# Exploring a minibinder for a type VI secretion lipoprotein

Target sequence: MKSRLNPLTKMAALLTATMMLLLSTACSSNKNKDLEVDTYLNTSSTINPDISGESRPVNLSIFYLTDVSNFTKAGFYDLYSKPEQTLGDQLLKVTRLQAQADEDKEIELDAPPETKAIAVIAAFRDVDQAKWGDHVLTPEKCFMGCKPGLKGEELVIEVKRLSVDIALKD

Starting binder: QERKELQKQFLDYHQDFIAKLAKKGDNYILTDEDEKFFAAFFELFEQYRKSDAKFPPNDEDFLKFLEEFLKQ

A model of the two together, with the target as the first chain:
């Protein structure tokens, strides 16, 4: 059993992973300048409890989307591990961060100008009991035509014991 | 069931790994370097799972894999 994890097997797996990683990084945002979006990340003291009930950090994945249809159909694991394949051409960009318990922080997200929705998922340990995902639609800004517009908008991401929410700040 | 428990163990393991990369304070957002290993970590796990080895892996053996990969 342990011989199947020898250095040769490990080296082959690492090379394969590196090749796949290089291919996945080809999907970058377009050349237009991304918009800085002030985002308030608020977390409760009880987020993501482990087996003993102790609060633990939680990984967040933020998706910038042209359409929410693939996101709303998808399961957590596919979004977490293979978001490019799962979301397809609706995905503009992914930003990942780790949320700590009991913090209120302002972070800067850089959103592609074509963004029509921002979605978030949280990798709660007890994902089956969690509200692990949410999304918010960008408002439409109509000046010389109608375009999605995050300029001047702020976001709030709230993480509680087993839930994540995202909204525009009003 | 066994599949659900495996998923929970994987999420715990992955989040502990990311916590070692992330810095507290100003480093909430994963860097481009960290992002490259995020998907690779999943692919290594999937290949490990297919190898008939029991999950979760021995922590020392798996960390040696990652350390070797990260050192180049």
């Amino acid at each position: 059993m342990k011989s199947r994890l020898n250095p040769l097997t490990k080296m082959a797996a690492l090379l394969t992973a590196t090749m796949m990683l290089l291919l996945s990084t080809a999907c970058s945002s377009n050349k237009n300048k991304d918009l800085e979006v002030d985002t308030y990340l608020n977390t409760s003291s009880t987020i993501n409890p482990d087996i003993s009930g102790e609060s633990r950090p939680v990984n967040l994945s933020i998706f910038y989307l042209t359409d929410v249809s693939n996101f709303t159909k998808a399961g957590f694991y596919d979004l977490y591990s293979k978001p490019e394949q799962t979301l397809g051409d609706q995905l503009l960009k992914v930003t990942r961060l780790q949320a700590q318990a009991d913090e209120d922080k302002e972070i800067e997200l850089d959103a592609p100008p074509e963004t029509k929705a921002i979605a978030v998922i949280a990798a709660f340990r007890d994902v089956d009991q969690a509200k692990w995902g949410d999304h918010v639609l960008t408002p439409e800004k109509c000046f010389m035509g109608c375009k999605p517009g995050l300029k001047g908008e702020e976001l709030v991401i709230e993480v509680k014991r087993l839930s994540v929410d995202i909204a525009l700040k009003d | 069931q066994e599949r659900k428990e495996l998923q929970k163990q994987f999420l715990d393991y992955h989040q502990d790994f990311i916590a070692k990369l992330a810095k507290k304070g100003d480093n909430y957002i994963l860097t481009d370097e960290d992002e490259k290993f995020f998907a690779a970590f999943f692919e290594l796990f999937e290949q490990y799972r297919k190898s008939d080895a029991k999950f979760p892996p021995n922590d020392e053996d798996f960390l040696k894999f990652l350390e070797e990969f990260l050192k180049q």

The target is a type VI secretion system-associated lipoprotein from a BD1-7 clade bacterium. Its site includes strands carrying V58, N59 and R96 to Q98, a helical patch with F76, Y77, Y80 and S81, and a stretch from A123 to D128. The 72-residue binder meets it with two helices and the loop between them.

All structures and binding effects here come from computation, not experiment. Each candidate is built from, and compared with, the best design so far. Changes always refer to binder residues.

## Q15K+L44I+S51G

Q: What does Q15K+L44I+S51G do to the starting design?

A: Predicted affinity decreases sharply, and no reliable complex emerges. In the binder's first helix, Q15 had hydrogen-bonded to the backbone of target N59 and A123, while positions 44 and 51 had no lasting contacts. Trading that amide for a charged lysine is the likely problem, though it isn't isolated.

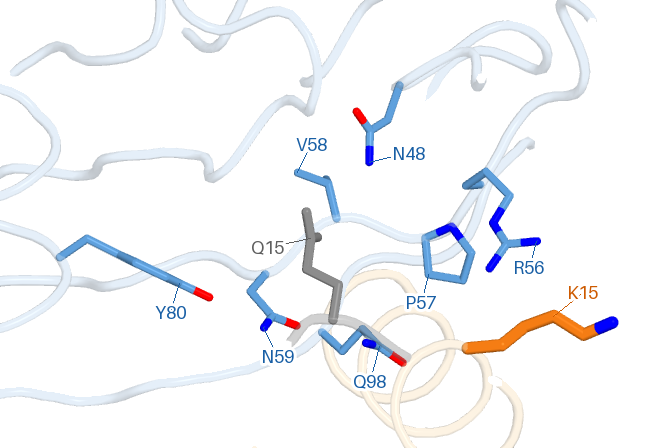
Q15K overlaid on the earlier pose near target V58, N59 and Q98, with the old side chain gray, the new one orange and target residues blue. Dashes in these pictures mark polar contacts in a single prediction; the text follows the consensus of the predictions, so the two can differ.

## Q15N

Q: How does Q15N fare?

A: Predicted affinity increases greatly. Asparagine, one carbon shorter, keeps the bonds to the target backbone and adds another to target N59. Binder A19 and F38 also gain packing against target P57 and N59, suggesting that the shorter amide lets the helices settle closer. This becomes the best design so far.

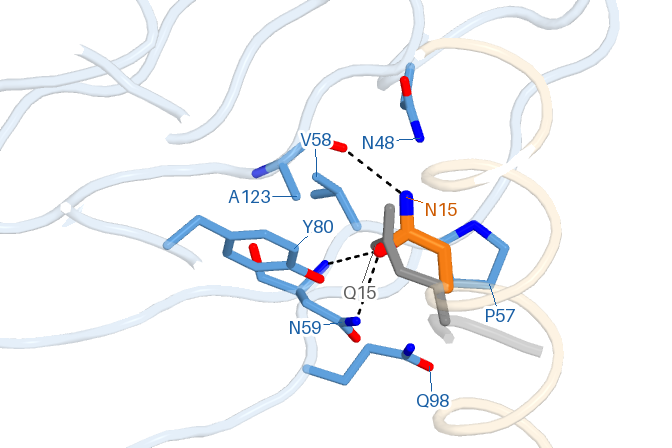
Q15N beside target V58, N59 and A123.

## N15M+Y28T+F45Y

Q: What about N15M+Y28T+F45Y?

A: There is a large decrease in predicted affinity. The changes remove the amide at 15, a loop ring lying against target E103 and K105, and add a hydroxyl beside target Y77. With no trustworthy pose, their effects can't be separated.

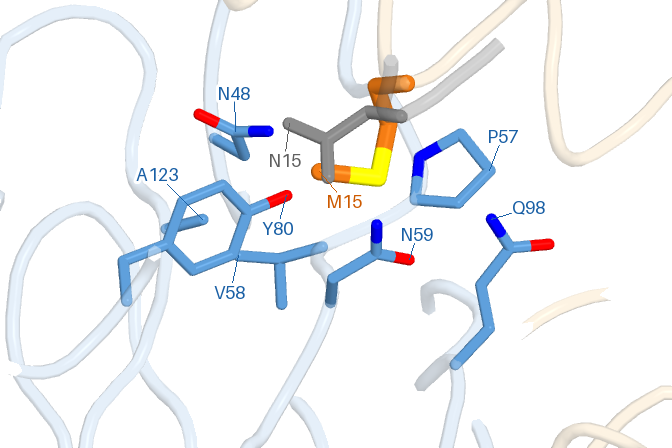
N15M near target V58, N59 and A123.

## H14Q+A22L

Q: Does H14Q+A22L make a difference?

A: Predicted affinity decreases steeply, leaving the binder's placement uncertain. Its H14 had packed against and hydrogen-bonded to target Y80, while its A22 only grazed target Q98 and Q100. Either change could be responsible.

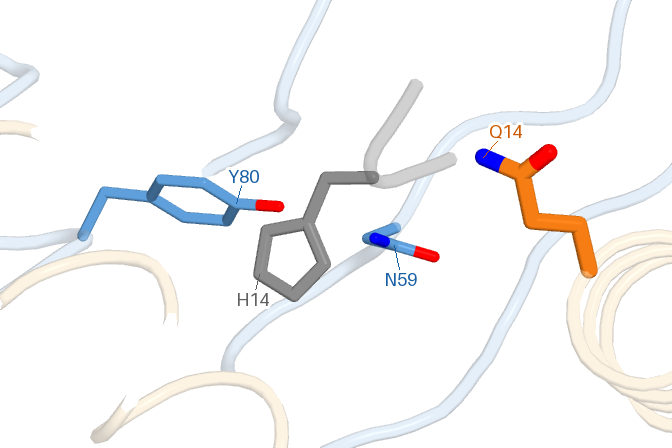
H14Q overlaid on the earlier pose, with target N59 and Y80.

## N15M

Q: What happens with N15M alone?

A: This single change greatly decreases predicted affinity, and no convincing complex forms. Methionine can't reproduce asparagine's side-chain hydrogen bonds, so it probably leaves the backbone groups of target N59 and A123 without a partner.

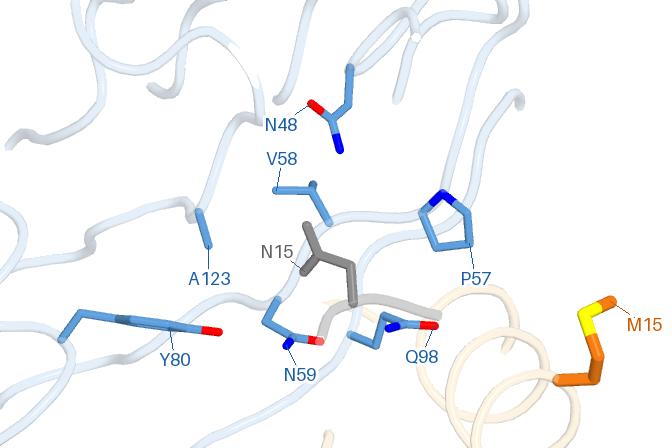
N15M overlaid on the earlier pose, with target N59 and A123.

## N15M+G25S

Q: And N15M+G25S?

A: Again predicted affinity decreases heavily, but there is a pose to inspect. Binder M15 rests against target P57 and N59 with no side-chain hydrogen bonds, and the packing gained by binder A19 and F38 disappears. Loop position 25 makes no stable contact before or after.

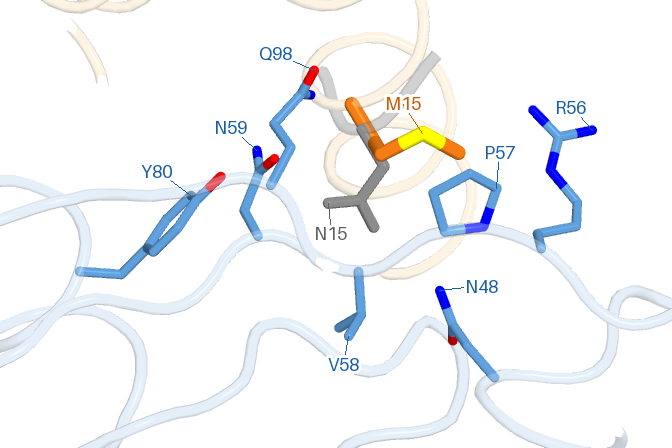
N15M beside target P57, N59 and Q98.

## Q7L+N15M+L30F

Q: Where does Q7L+N15M+L30F land?

A: Predicted affinity decreases markedly, with no dependable pose. Binder Q7 had only brushed target V127, whereas L30 lay against target R96 and L97. N15M could account for the loss alone, so we learn little about its companions.

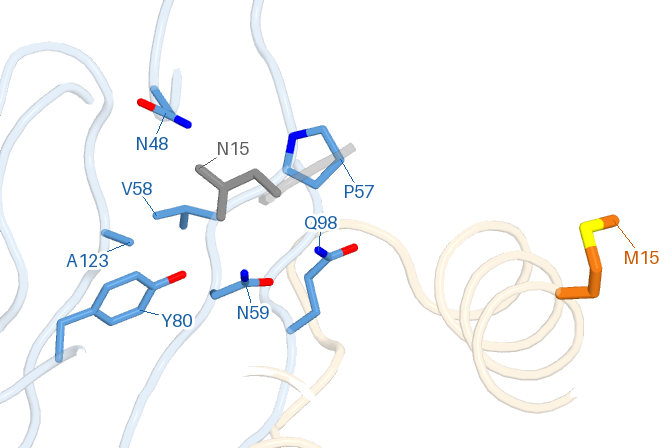
N15M overlaid on the earlier pose near target V58, N59 and A123.

## F10I+A22S+L30F

Q: What follows from F10I+A22S+L30F?

A: A large decrease in predicted affinity. Binder I10 loses the ring's contact with target Y77, S22 has no lasting partner, and F30 keeps leucine's contacts. Binder I18 and F38 also lose packing on target N59. The interface seems to loosen in several places.

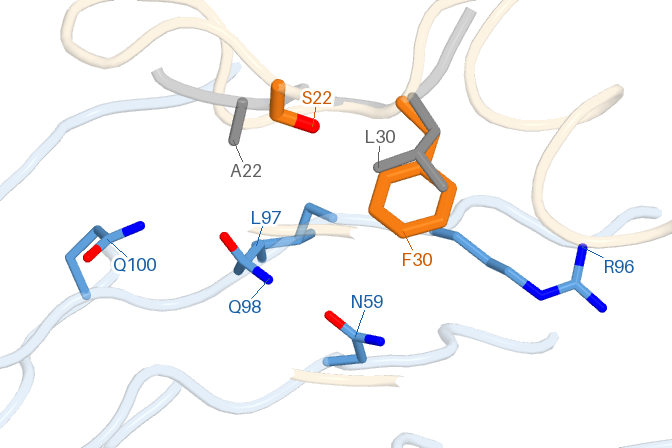
L30F and A22S near target R96, L97, Q98 and Q100.

## A22L

Q: What does A22L do by itself?

A: Predicted affinity decreases sharply, and the binder can't be placed with confidence. This is enough to explain the H14Q+A22L result. Why leucine costs so much is unclear, since alanine scarcely reached the target.

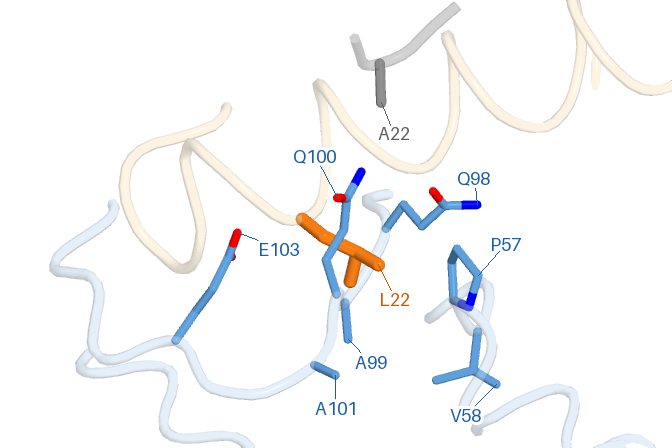
A22L overlaid on the earlier pose near target Q98 and Q100.

## N15M+Y28T

Q: How does N15M+Y28T compare?

A: It brings a steep decrease in predicted affinity and no credible pose. Losing the hydrogen bonds at binder position 15 could mask whatever threonine does in the loop.

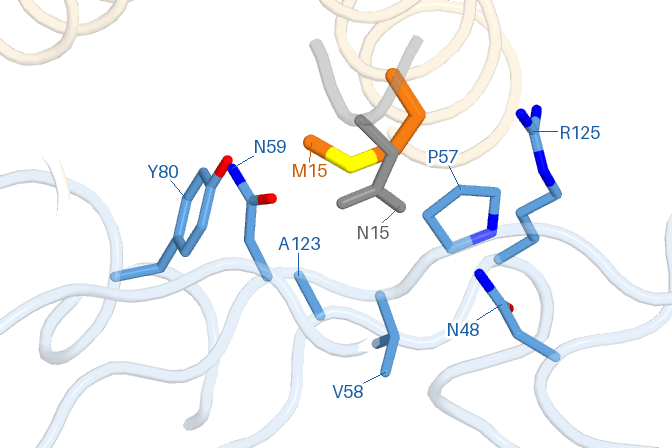
N15M among target V58, N59 and A123.

## F42I

Q: What is the effect of F42I?

A: Predicted affinity decreases. On the binder's second helix, F42 had covered target Y80 and S81, but isoleucine reaches only S81. A broad aromatic ring seems to suit this patch better than a short, branched side chain.

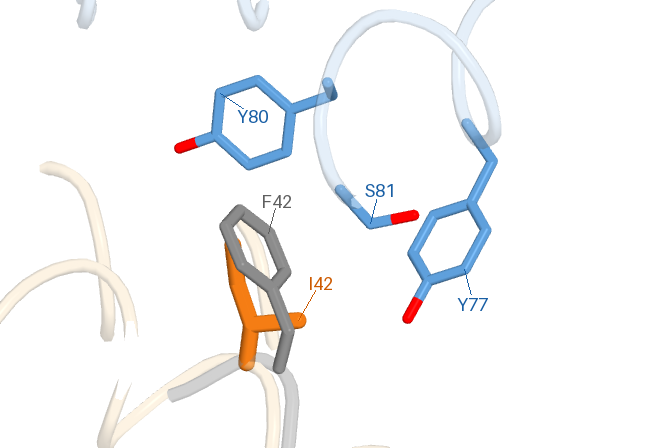
F42I with target Y77, Y80 and S81, the old binder overlaid on the new pose.

## L30F

Q: How about L30F alone?

A: The result is a decrease in predicted affinity. Binder F30 keeps the backbone hydrogen bond to target R96 and still touches R96 and L97. Binder Y28 gains contact with target L97, but F38 loses target N59, so the ring may disturb neighboring packing.

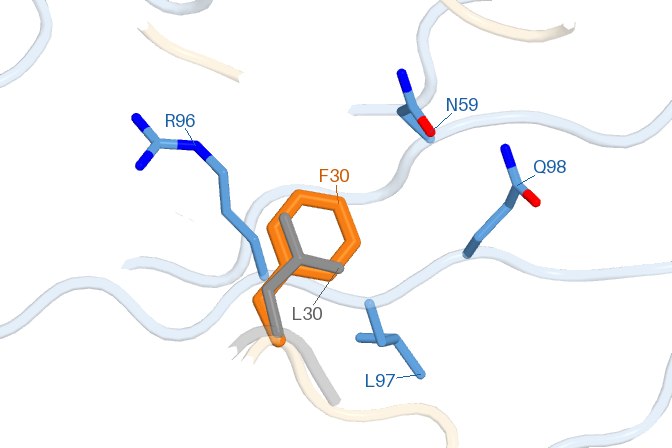
L30F beside target N59, R96 and L97.

## Y28T+F45Y

Q: What happens with Y28T+F45Y?

A: Predicted affinity increases. Binder T28 keeps the backbone pairing with target Q98, exchanges tyrosine's hydrogen bond to target E103 for one to K105, and touches target I107. Threonine's branched shape generally suits such strand-like pairing. Binder Y45 rests on target Y77 as phenylalanine did. Neither change can claim the gain alone, and both join Q15N in the best design so far.

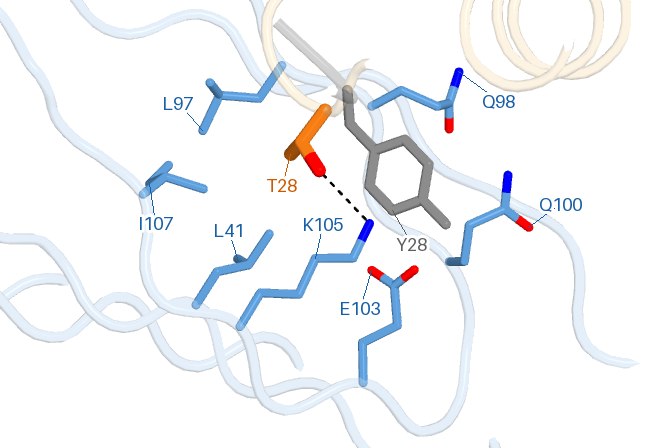
Y28T near target Q98, E103, K105 and I107.

## N15M+L30F+S51K

Q: How does N15M+L30F+S51K fare on this new background?

A: Predicted affinity decreases greatly. The binder shifts, its M15 touches only target A123, and its K4 loses a salt bridge to target D128. Binder F30 retains its contacts and K51 makes no steady ones. The amide at 15 apparently helps hold the whole helix in place.

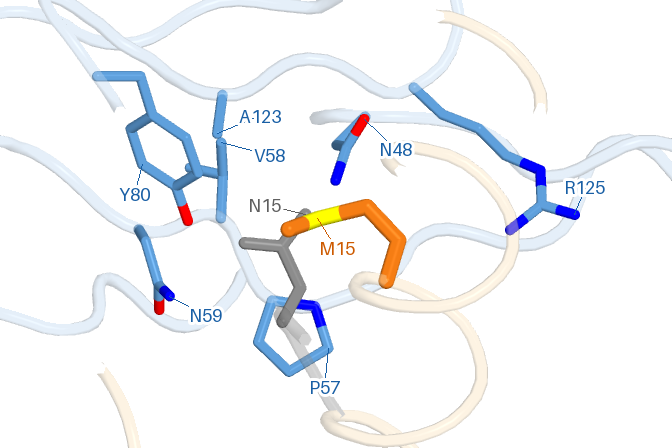
N15M near target N59, A123 and R125.

## H14Q

Q: What does H14Q do on its own?

A: Predicted affinity is essentially unchanged. Like histidine, glutamine packs against target Y80 and hydrogen-bonds to it, so the ring seems dispensable. The best design so far keeps H14.

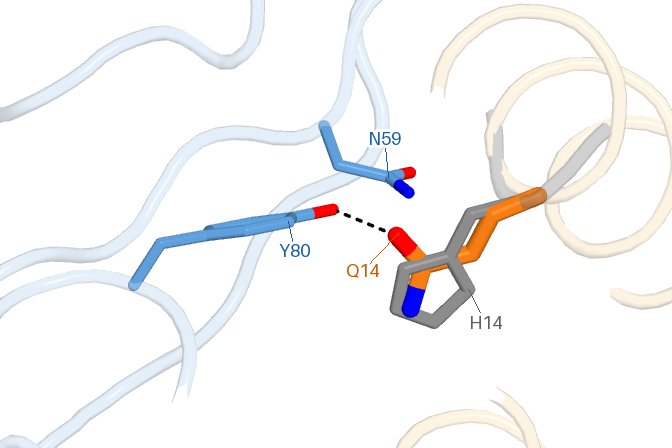
H14Q with target N59 and Y80.

## T28L

Q: Does T28L matter?

A: Predicted affinity holds about level. Leucine gives up the hydrogen bond to target K105 and the contact with I107, lying against K105 instead. The backbone pairing with target Q98 survives and may matter more than either side chain. T28 stays.

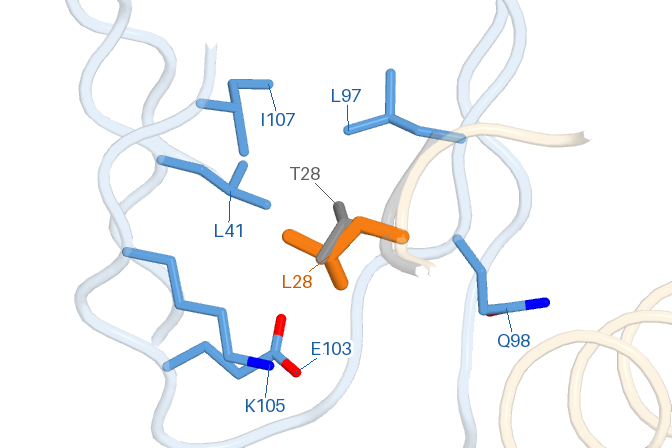
T28L near target Q98, K105 and I107.

## L11E+D16K

Q: What comes of L11E+D16K?

A: Predicted affinity decreases drastically, and no reliable pose remains. Binder L11 had nestled against target F76, Y80 and R125, while D16 formed a salt bridge with target R56. A charge in that largely aromatic patch and a lysine facing arginine could each hurt.

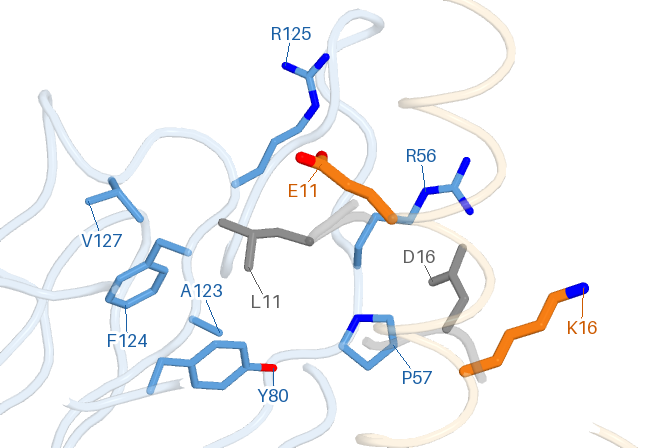
L11E and D16K overlaid on the earlier pose near target R56, Y80 and R125.

## I18R+A22R+E35L

Q: What is the effect of I18R+A22R+E35L?

A: Predicted affinity increases. Binder L35 still lies against target R96, without glutamate's salt bridge. Binder R18 gives up packing on target N59 and only skims Q98, while R22 loses alanine's contact with target Q98. The backbone of binder H14 gains a hydrogen bond to target N59, but the contacts don't clearly explain the improvement. All three changes are kept.

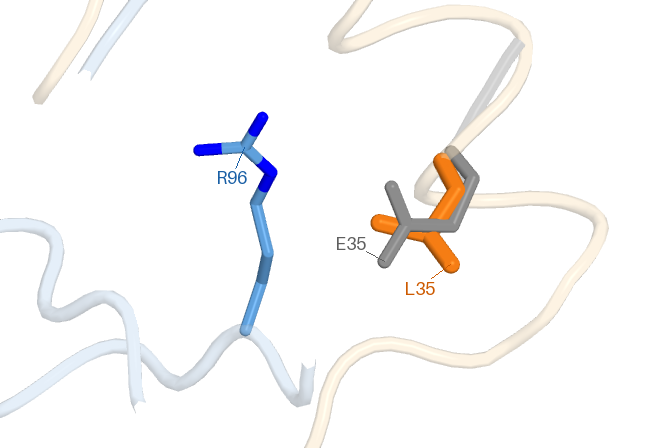
E35L beside target R96, the old binder overlaid on the new pose.

## The resulting design

The best design overall carries Q15N+I18R+A22R+Y28T+E35L+F45Y. Its predicted affinity is far above the start's, with a confidently modelled interface.

Final binder: QERKELQKQFLDYHNDFRAKLRKKGDNTILTDEDLKFFAAFFELYEQYRKSDAKFPPNDEDFLKFLEEFLKQ

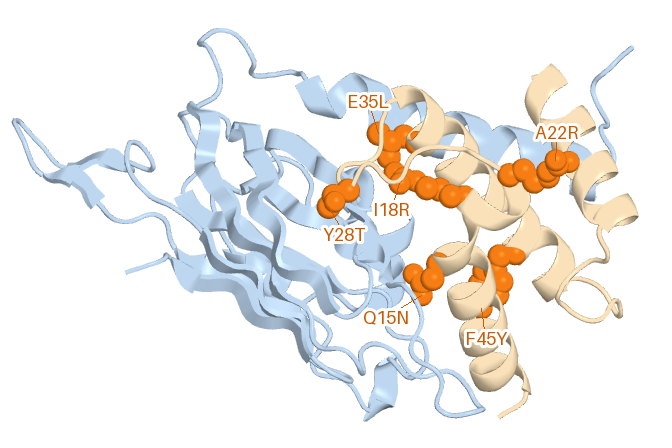
The whole final complex, target pale blue and binder pale orange, with side chains that differ from the start as orange spheres.

## What this target wants

Above all, the predictions favor asparagine at binder position 15, a short amide that bonds to target N59 and A123. Glutamine does less well, and every candidate with methionine or lysine there does poorly.

Around target F76, Y77 and Y80, they favor hydrophobic cover from binder L11 and the aromatic rings at 10, 38, 42 and 45, with histidine or glutamine at 14. Binder K4, K8 and D12 supply complementary charges for target D128, D126 and R125, though these pairs go untested.

The binder's loop pairs with the backbone of target Q98 and R96 through positions 28 and 30. Threonine and leucine serve equally at 28, while leucine beats phenylalanine at 30. A salt bridge from position 35 appears optional.

The predictions argue against F42I, the L11E+D16K pair and A22L. Bulk alone doesn't explain the last, since arginine occupies position 22 in the best design.